# A nanobody against a barstar domain protein

The target was a barstar (barnase inhibitor) domain-containing protein from the Terrabacteria group, possibly a single domain of it.

Target sequence: MTIENDDQAGPQAGGPVGPGIVLLDPASASDPSEVVRVWRNAGWRIFHMAGGADLDAVLTGFGNTLSFPSWYGHNLDALRDCLADVEGDTAVLWTGWQPFQRGNPQDWGRLVDVIGQRLDEDDLDGFAFLLG

Starting nanobody sequence: QVQLVESGGGLVQAEGSLRLSCLVSGDVFDILLMGWYRQAPGKQREFVARITSDGFINYADSVRGRFTISKDNSKKTLYLQMGSLQPEDTAVYYCRLSSFGDYWGQGTQVTVSS

Structure prediction before any mutation:
């Protein structure tokens, strides 16, 4: 090996670690456990959410995944409010998102905008939304 | 390689109008969202407008009713039509695109004189 140091540079699942809304490449999307491992090793709180046939299912998934309080209403305003209270650099890996987008395009746009609003908050910890 | 190039900035008097363009070059498939942000001197970059792949649009409250975001997929161009401009709109305006990466342009200066 011409590189004889502690560099553990291999393919980085999930792309560059950092805040944002990004698509995962197909290899990363097919191996969510590896994405979780890579992001956790980089110091992020990362959670895997799978599927969701409609908006209520997706909102339930967020609440369960991020441990929202019991009075969390299942609506986008409530999601926005609860996301603002999430502490620490936090990522949600959503696999199986495309059937939701295709079946619920207006809800998809509104959901993505709510996540974008969370990302736009300069004084909050980082947030990442990874689509697999 | 994805590149975003903004244009259309300049100096304009208050109550004037400008149209910003953002040309997207490279192999860009499966766009999730595009948007405009701005950064005034000494301030943090702030959201201006967003359009998602399915056409959902949102604006910052400070520009709602005055600015219009749109896109032309055939020209691979995002637009921001800015009307009723005020000195507070003075900033460098940046285009953003989310896909397999999170990409930003280099920005275009907008200066609104009183």
């Amino acid at each position: 090996m011409t590189i004889e140091n502690d560099d553990q540079a291999g393919p980085q699942a999930g792309g560059p670690v950092g805040p944002g809304i990004v698509l995962l490449d197909p290899a990363s999307a097919s191996d969510p456990s590896e994405v979780v491992r890579v992001w956790r090793n980089a110091g992020w709180r990362i959670f895997h959410m799978a599927g969701g046939a409609d908006l209520d299912a997706v909102l339930t998934g967020f609440g369960n995944t991020l441990s929202f309080p019991s009075w969390y209403g299942h609506n986008l305003d409530a999601l926005r409010d609860c996301l603002a209270d999430v502490e620490g650099d936090t990522a949600v890996l959503w696999t199986g998102w495309q059937p939701f987008q295709r079946g619920n395009p207006q809800d998809w746009g509104r959901l993505v905008d709510v996540i974008g609003q969370r990302l736009d908050e300069d004084d909050l910890d980082g947030f990442a939304f990874l689509l697999g | 390689q994805v590149q975003l190039v903004e244009s259309g900035g300049g100096l304009v008097q208050a109550e004037g109008s400008l149209r910003l363009s953002c040309l997207v070059s490279g192999d860009v498939f499966d766009i999730l969202l595009m948007g405009w942000y701005r950064q005034a001197p000494g301030k943090q970059r702030e959201f201006v407008a967003r359009i998602t792949s399915d056409g959902f649009i949102n604006y910052a409250d400070s520009v709602r009713g005055r600015f219009t975001i749109s896109k032309d997929n055939s020209k691979k161009t995002l637009y921001l039509q800015m009307g009723s401009l005020q000195p507070e709109d003075t900033a460098v305006y940046y285009c953003r695109l989310s896909s397999f990466g999170d990409y930003w342009g280099q920005g275009t200066q907008v200066t609104v004189s009183s």

Residues are numbered sequentially along each chain, not by an antibody scheme. The site on the target comprised a helical face running from P105 to D120, the strand G20 to L23 with its adjoining loops, and another strand residue, L131. Initially the binder's CDR2 lay along the helix, CDR1 and CDR3 met the strand, and framework Y37 hydrogen-bonded to target D120.

All structures and effects on binding described here are computed estimates, and none was measured. Each candidate was built on the template, meaning the best design up to that point, and compared with it.

## CDR2 and the start of the target helix

The first candidate combined D54L and F100S. Binder D54, in CDR2, had rested against target P105 and W108, while F100, in CDR3, had covered target L23, L24 and D25. The pair was predicted to be severely damaging, and the template was kept. No reliable binding mode emerged. The loss of a polar group at one end of the interface, or of an aromatic ring at the other, could have been responsible.

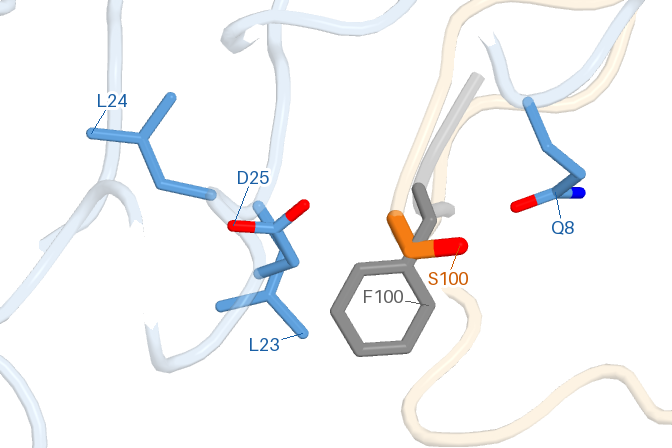
F100S beside target L23, L24 and D25, with the old side chain gray, the new one orange and target residues blue. The close-ups each come from a single predicted structure, whose polar contacts are dashed; some don't hold up in repeat predictions, and the text doesn't count them.

D54F, on its own, placed an aromatic ring where the aspartate had met target P105 and W108. The modelled interface deteriorated sharply, and the nanobody could no longer be placed with confidence. Proline and tryptophan might look like inviting partners for phenylalanine, but the position probably lacked room for the ring or needed a polar group.

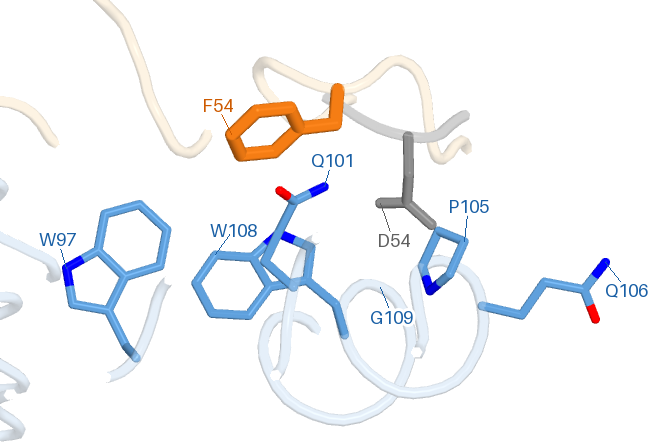
D54F with target P105, W108 and their neighbours.

Next, D54W was paired with G101W. The aspartate had sat by target P105 and W108, and binder G101, in CDR3, had only grazed target V22. This was predicted to be strongly deleterious, with no convincing complex. The result fitted a dislike of large hydrophobic residues at 54, although replacing a flexible glycine might also have strained CDR3.

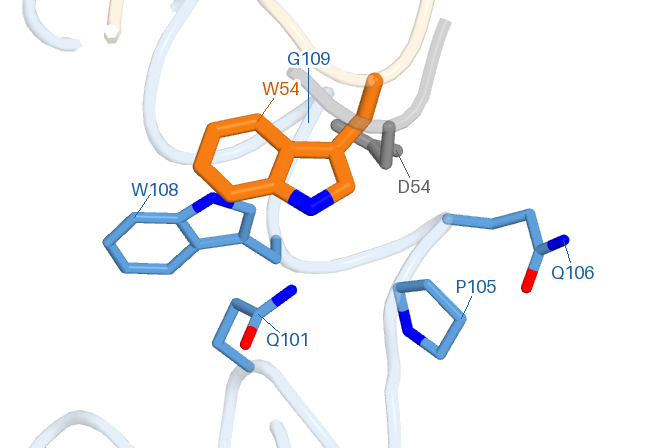
D54W near target P105, Q106, W108 and G109.

T52V and D54N altered two CDR2 residues, the threonine lying against target G109 and V112 and the aspartate against P105 and W108. The modelled interface improved, and this candidate became the template. V52 kept the threonine's partners, while N54 stayed against W108 and hydrogen-bonded to the backbone of P105. Elsewhere, binder L33 reached target I21, and binder R50 bonded to the backbone of target G116.

Both changes roughly preserved shape. Valine plausibly suited the nonpolar patch better than threonine, and asparagine can donate a hydrogen bond to a backbone carbonyl, which a charged aspartate cannot. Their separate contributions were not resolved.

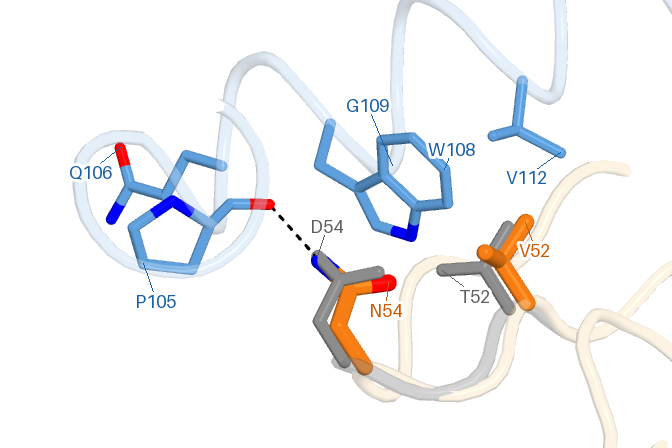
T52V and D54N against target P105, W108, G109 and V112.

## CDR1 and the middle of the helix

Binder D30, in CDR1, had touched target L23, and F56, in CDR2, had lain across target G109, R110 and D113. Changing them together, as D30E and F56Y, was predicted to be neutral, so the template stood. E30 made only slight contact with L23, and Y56 kept the phenylalanine's partners. The retained ring presumably did the same job as before.

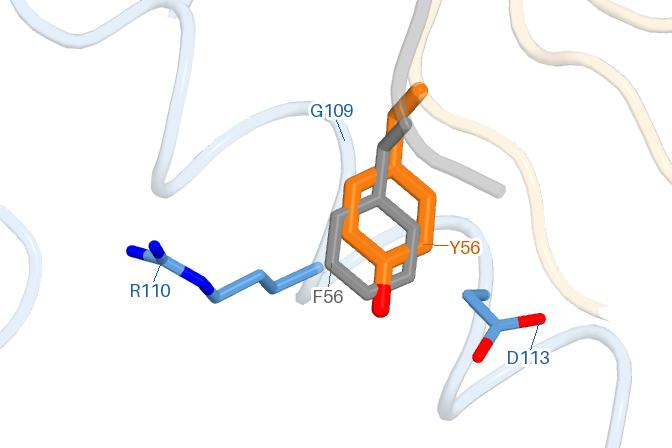
F56Y over target G109, R110 and D113.

Another candidate carried L32M and R50H. Binder L32 had nestled among target I21, V22, L23 and L131. Binder R50 had formed salt bridges with target D113 and D120, besides its bond to G116. The prediction was heavily damaging, leaving no dependable pose. Histidine is shorter than arginine and mostly uncharged, so it probably could not span the two aspartates, though the flexible methionine may have contributed too.

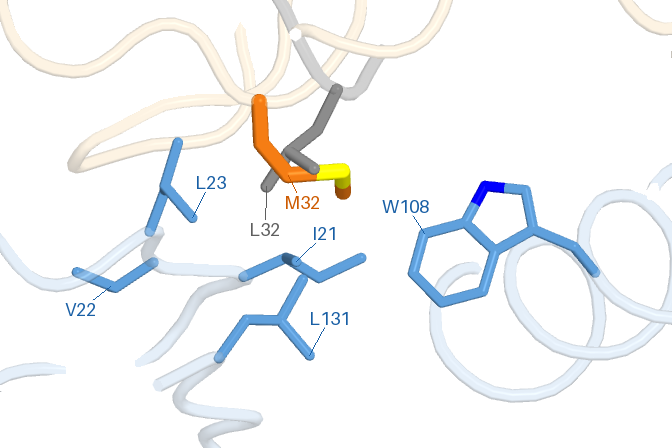
L32M among target I21, V22, L23, W108 and L131.

D30S, S53T, F56N and G101A were introduced together. D30 had contacted target L23, and F56 the helix at G109, R110 and D113. S53 had just brushed target Q101 and W108, as binder G101 had target V22. The modelled interface deteriorated greatly, and no trustworthy arrangement was found. Losing the ring at 56 was a plausible cause, but it could not be separated from the other changes.

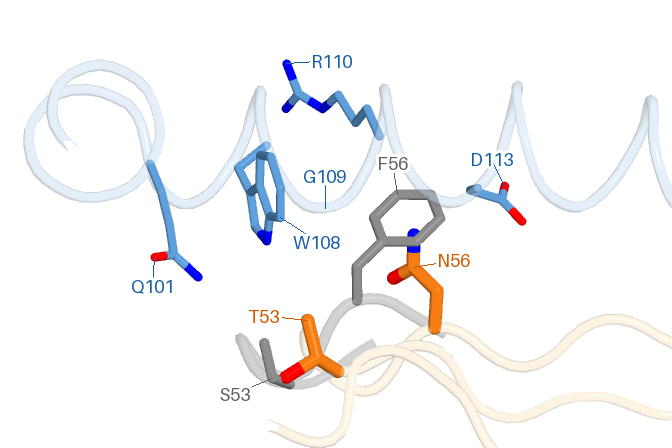
S53T and F56N near target Q101, W108, G109, R110 and D113.

The next set was L32G, F56W, N58L and F100G. L32 and F100 had covered the target strand around L23, F56 had lain on the helix, and binder N58 had hydrogen-bonded to target D113. Together they were predicted to be highly deleterious, and the complex was left undefined. The glycines removed much hydrophobic surface and leucine could not replace the asparagine's hydrogen bond, so there were several likely causes, even apart from the larger ring at 56.

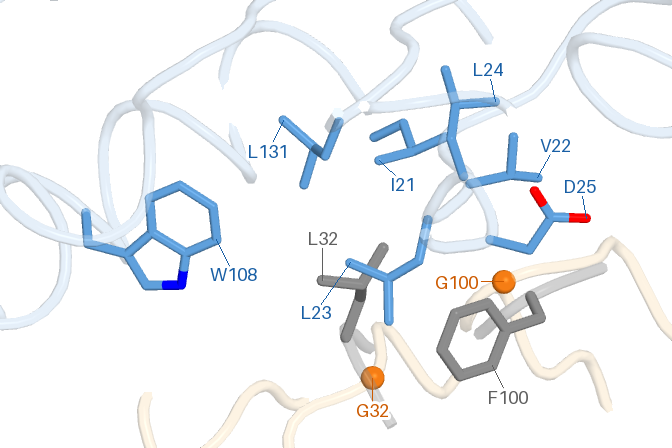
L32G and F100G, laid onto the template's pose, near target I21 to D25, W108 and L131.

## CDR3 and the target strand

Y103F removed a hydroxyl from a CDR3 residue that had made no steady contact with the target. It was predicted to be advantageous and was carried into the new template. F103 made no lasting contact either, but the pose shifted. Binder L32 left target V22, L23 and L131 for W108, binder L33 gained target V112, and binder R50 settled against target D113. No contact at 103 explained the gain, which may have arisen indirectly through the seating of CDR3.

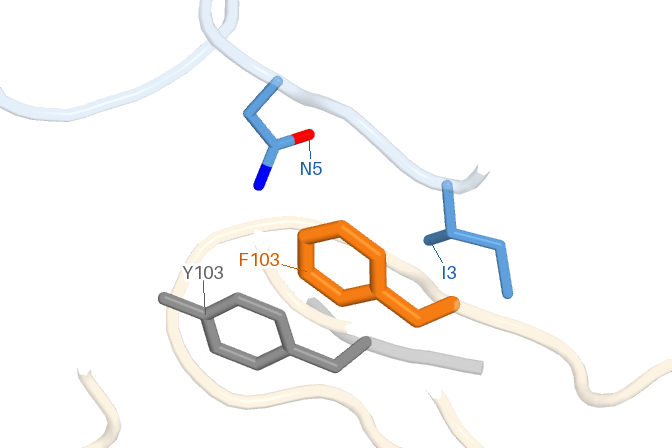
Y103F with target I3 and N5.

In this template, binder S98 lay against target I21 and hydrogen-bonded to its backbone. With S98G, the modelled interface deteriorated markedly, and the change was dropped. The glycine lost the bond and scarcely reached I21. Binder L32 returned to target L23 and L131, while binder L33 lost target V112 and binder R96 lost its bond to the backbone of target L119. Glycine's flexibility and lack of a side chain probably loosened CDR3 along the strand.

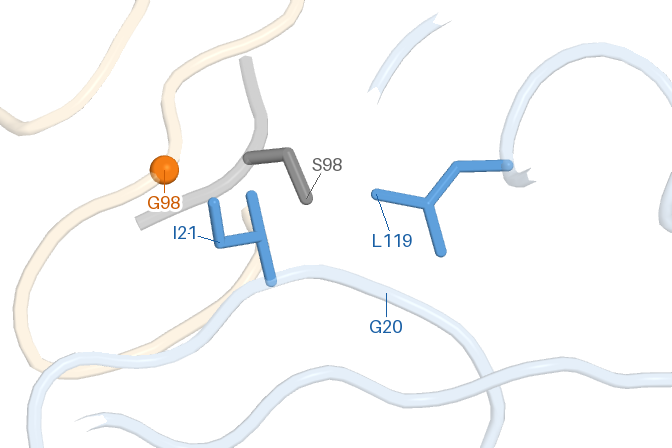
S98G beside target G20, I21 and L119.

F56P and S99Y changed both the ring over target G109, R110 and D113 and a serine whose backbone had paired with target I21 and L23. The predicted effect was severely deleterious, with no credible docking. Proline may have distorted CDR2 while removing its aromatic contact, and tyrosine may have been too bulky for the close strand pairing.

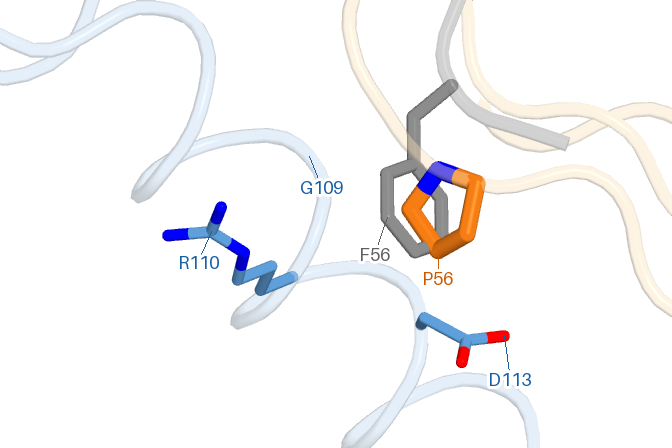
F56P beside target G109, R110 and D113.

F56Y was then combined with S98F, replacing the phenylalanine on the target helix and the serine bonded to target I21. The pair was predicted to be tolerated, without a clear gain, and the template remained. Y56 preserved the helix contacts. F98 paired with I21 through its backbone and extended to target G116 and L119, so a serine hydroxyl was apparently dispensable here. Losses elsewhere may have offset the added packing, including the backbone bond from binder S99 to target L23 and the contact of binder L32 with target W108.

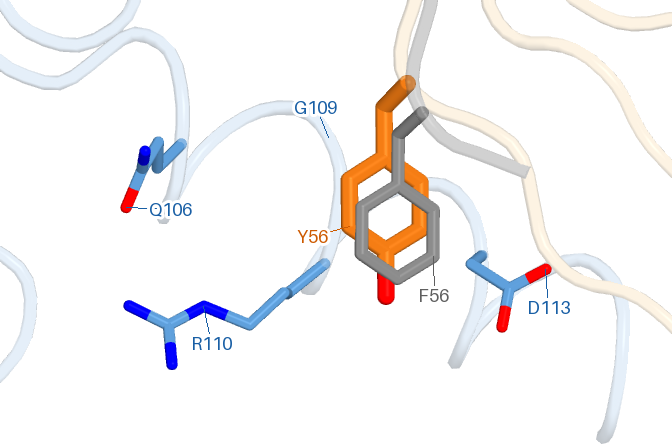
F56Y with target Q106, G109, R110 and D113.

F56Y was also tried alone, at the same ring over target G109, R110 and D113. It was predicted to be neutral and was not adopted. The contacts were unchanged, suggesting that this surface accepted the extra hydroxyl but had little use for it.

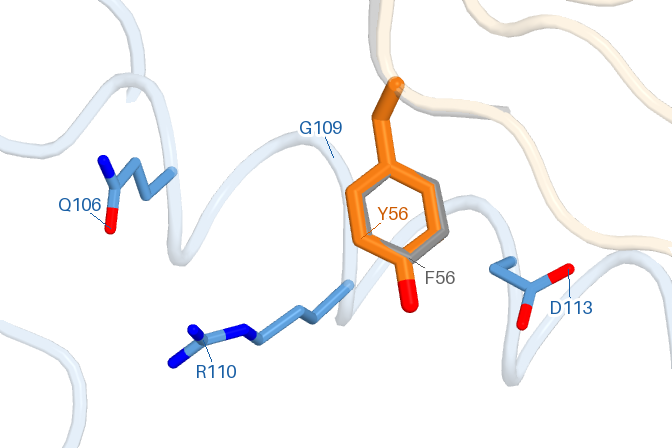
F56Y as a single change, near target G109, R110 and D113.

F100A shortened a binder residue whose backbone now hydrogen-bonded to that of target I21. This was predicted to be damaging, though less so than S98G, and the template was retained. A100 lost the bond and only skimmed target P16, V22 and L23, while binder L32 regained target L131. Alanine can make the same backbone bonds in principle, so the ring had probably helped hold the loop in position.

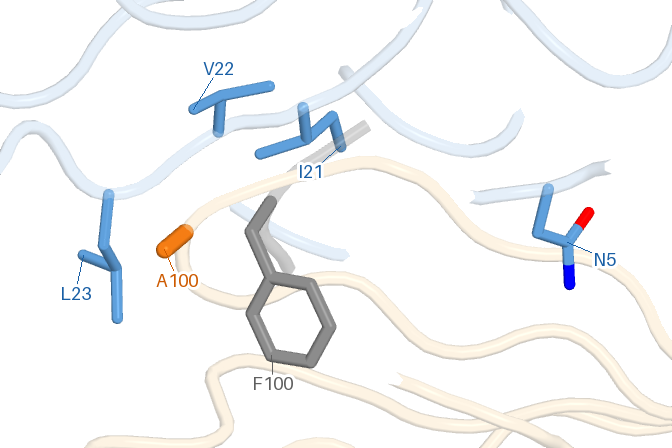
F100A near target I21, V22 and L23.

## The loops across helix and strand

One candidate brought together F56H, R96F, S99R and F100Y. F56 had covered the target helix, and the backbones of S99 and F100 had paired with the target strand. Binder R96 had made a salt bridge with target D120 and a hydrogen bond to the backbone of L119. The modelled interface deteriorated drastically, giving no reliable pose. Phenylalanine could supply neither of the arginine's polar interactions, a likely cost, although any of the changes could have played a part.

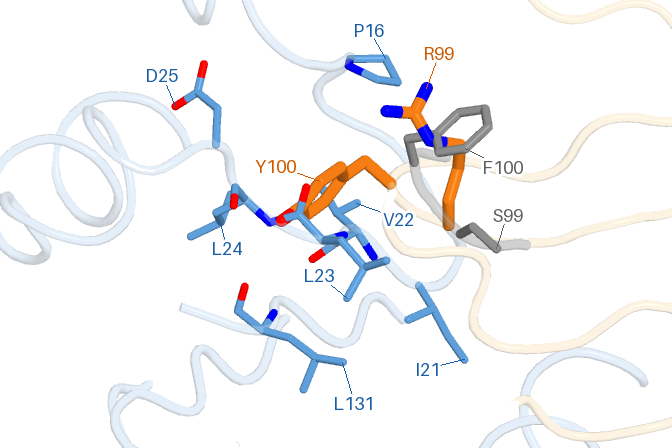
S99R and F100Y, laid onto the template's pose, near target P16, I21 to D25 and L131.

L33P, R50L, F56Q and S99F involved all three loops. L33 had touched target I21 and V112, R50 had bridged target D113 and D120, F56 had lain over target G109, R110 and D113, and S99 had paired with the strand. The combination was predicted to be very damaging, and no confident placement survived. Removing the charge at 50 was again a suspect, alongside a proline in CDR1, a lost ring at 56 and added bulk at 99.

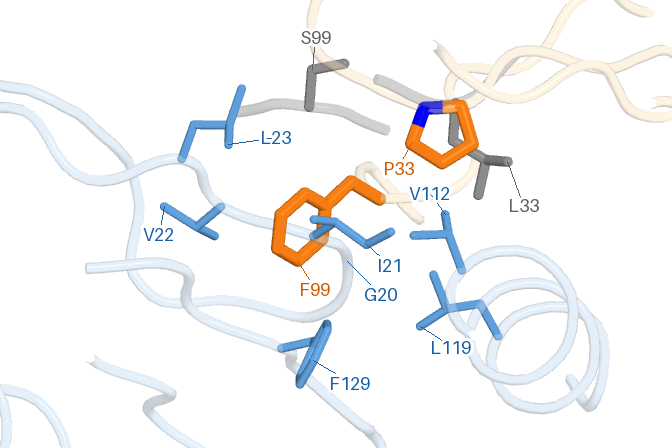
L33P and S99F, laid onto the template's pose, near target G20 to L23, V112 and L119.

L32I, F56Y, S98F and D102N were made together. L32 had contacted target I21, W108 and V112, F56 the helix around R110, and S98 target I21, while D102 had lightly touched target P19 and G20. The set was predicted to be beneficial and became the template.

I32 now joined target I21, L23, V112 and L131, and Y56 kept its helix contacts. F98 again paired with I21 and reached G116 and L119, while N102 remained marginal beside P19. Binder F100 gained target P16 and V22, and binder G101 formed a backbone bond with target P19, although the bond from binder S99 to target L23 was lost. Because F56Y and S98F had been neutral together, the gain probably involved L32I or D102N, perhaps acting with them. Isoleucine may have fitted better between strand and helix, and removing the charge at 102 may have helped CDR3 settle.

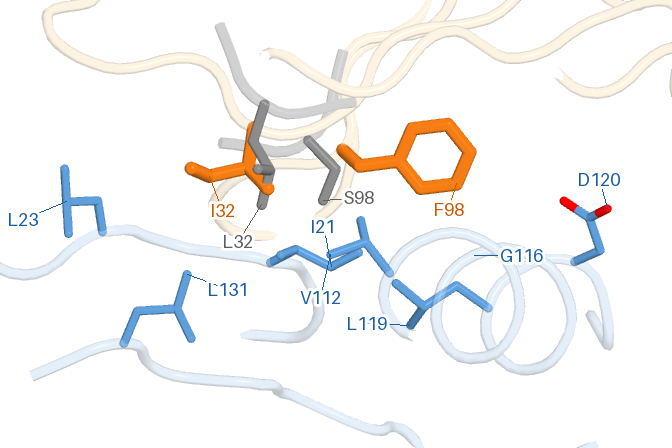
L32I and S98F among target I21, L23, V112, G116, L119 and L131.

## What the target wants from a binder

That last candidate was the best overall, carrying L32I, T52V, D54N, F56Y, S98F, D102N and Y103F. Its interface was modelled with confidence and was predicted to be far better than the starting one.

Final sequence: QVQLVESGGGLVQAEGSLRLSCLVSGDVFDIILMGWYRQAPGKQREFVARIVSNGYINYADSVRGRFTISKDNSKKTLYLQMGSLQPEDTAVYYCRLFSFGNFWGQGTQVTVSS

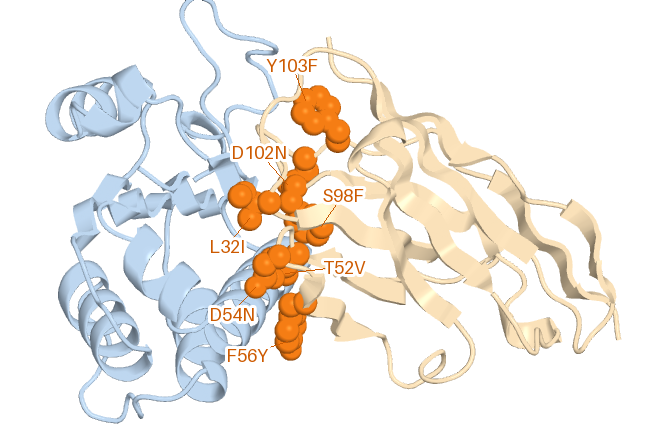
The final complex, with the target pale blue, the binder pale orange and side chains that differ from the start as orange spheres.

Along the target helix, the predictions favored arginines at binder positions 50 and 96 facing the acidic D113 and D120, supported by hydrogen bonds from binder N58 and Y37. The arginines and N58 were only ever replaced alongside other changes, so their importance was inferred largely from contacts. The rest of CDR2 did best with a compact valine at 52, a small polar asparagine at 54, and either phenylalanine or tyrosine at 56.

At the target strand, the predictions favored branched hydrophobic residues at binder 32 and 33, against target I21, V112 and their neighbours, and a CDR3 backbone able to pair with the strand's edge. Position 98 accepted serine or phenylalanine, and position 100 preferred its ring. Phenylalanine at 103 helped without a steady contact of its own.

The clearest things to avoid, in these models, were a bulky hydrophobic residue at 54, glycine at 98 and alanine at 100. Removing either arginine, abandoning the six-membered ring at 56 or enlarging S99 also looked risky, though that evidence came only from combined changes.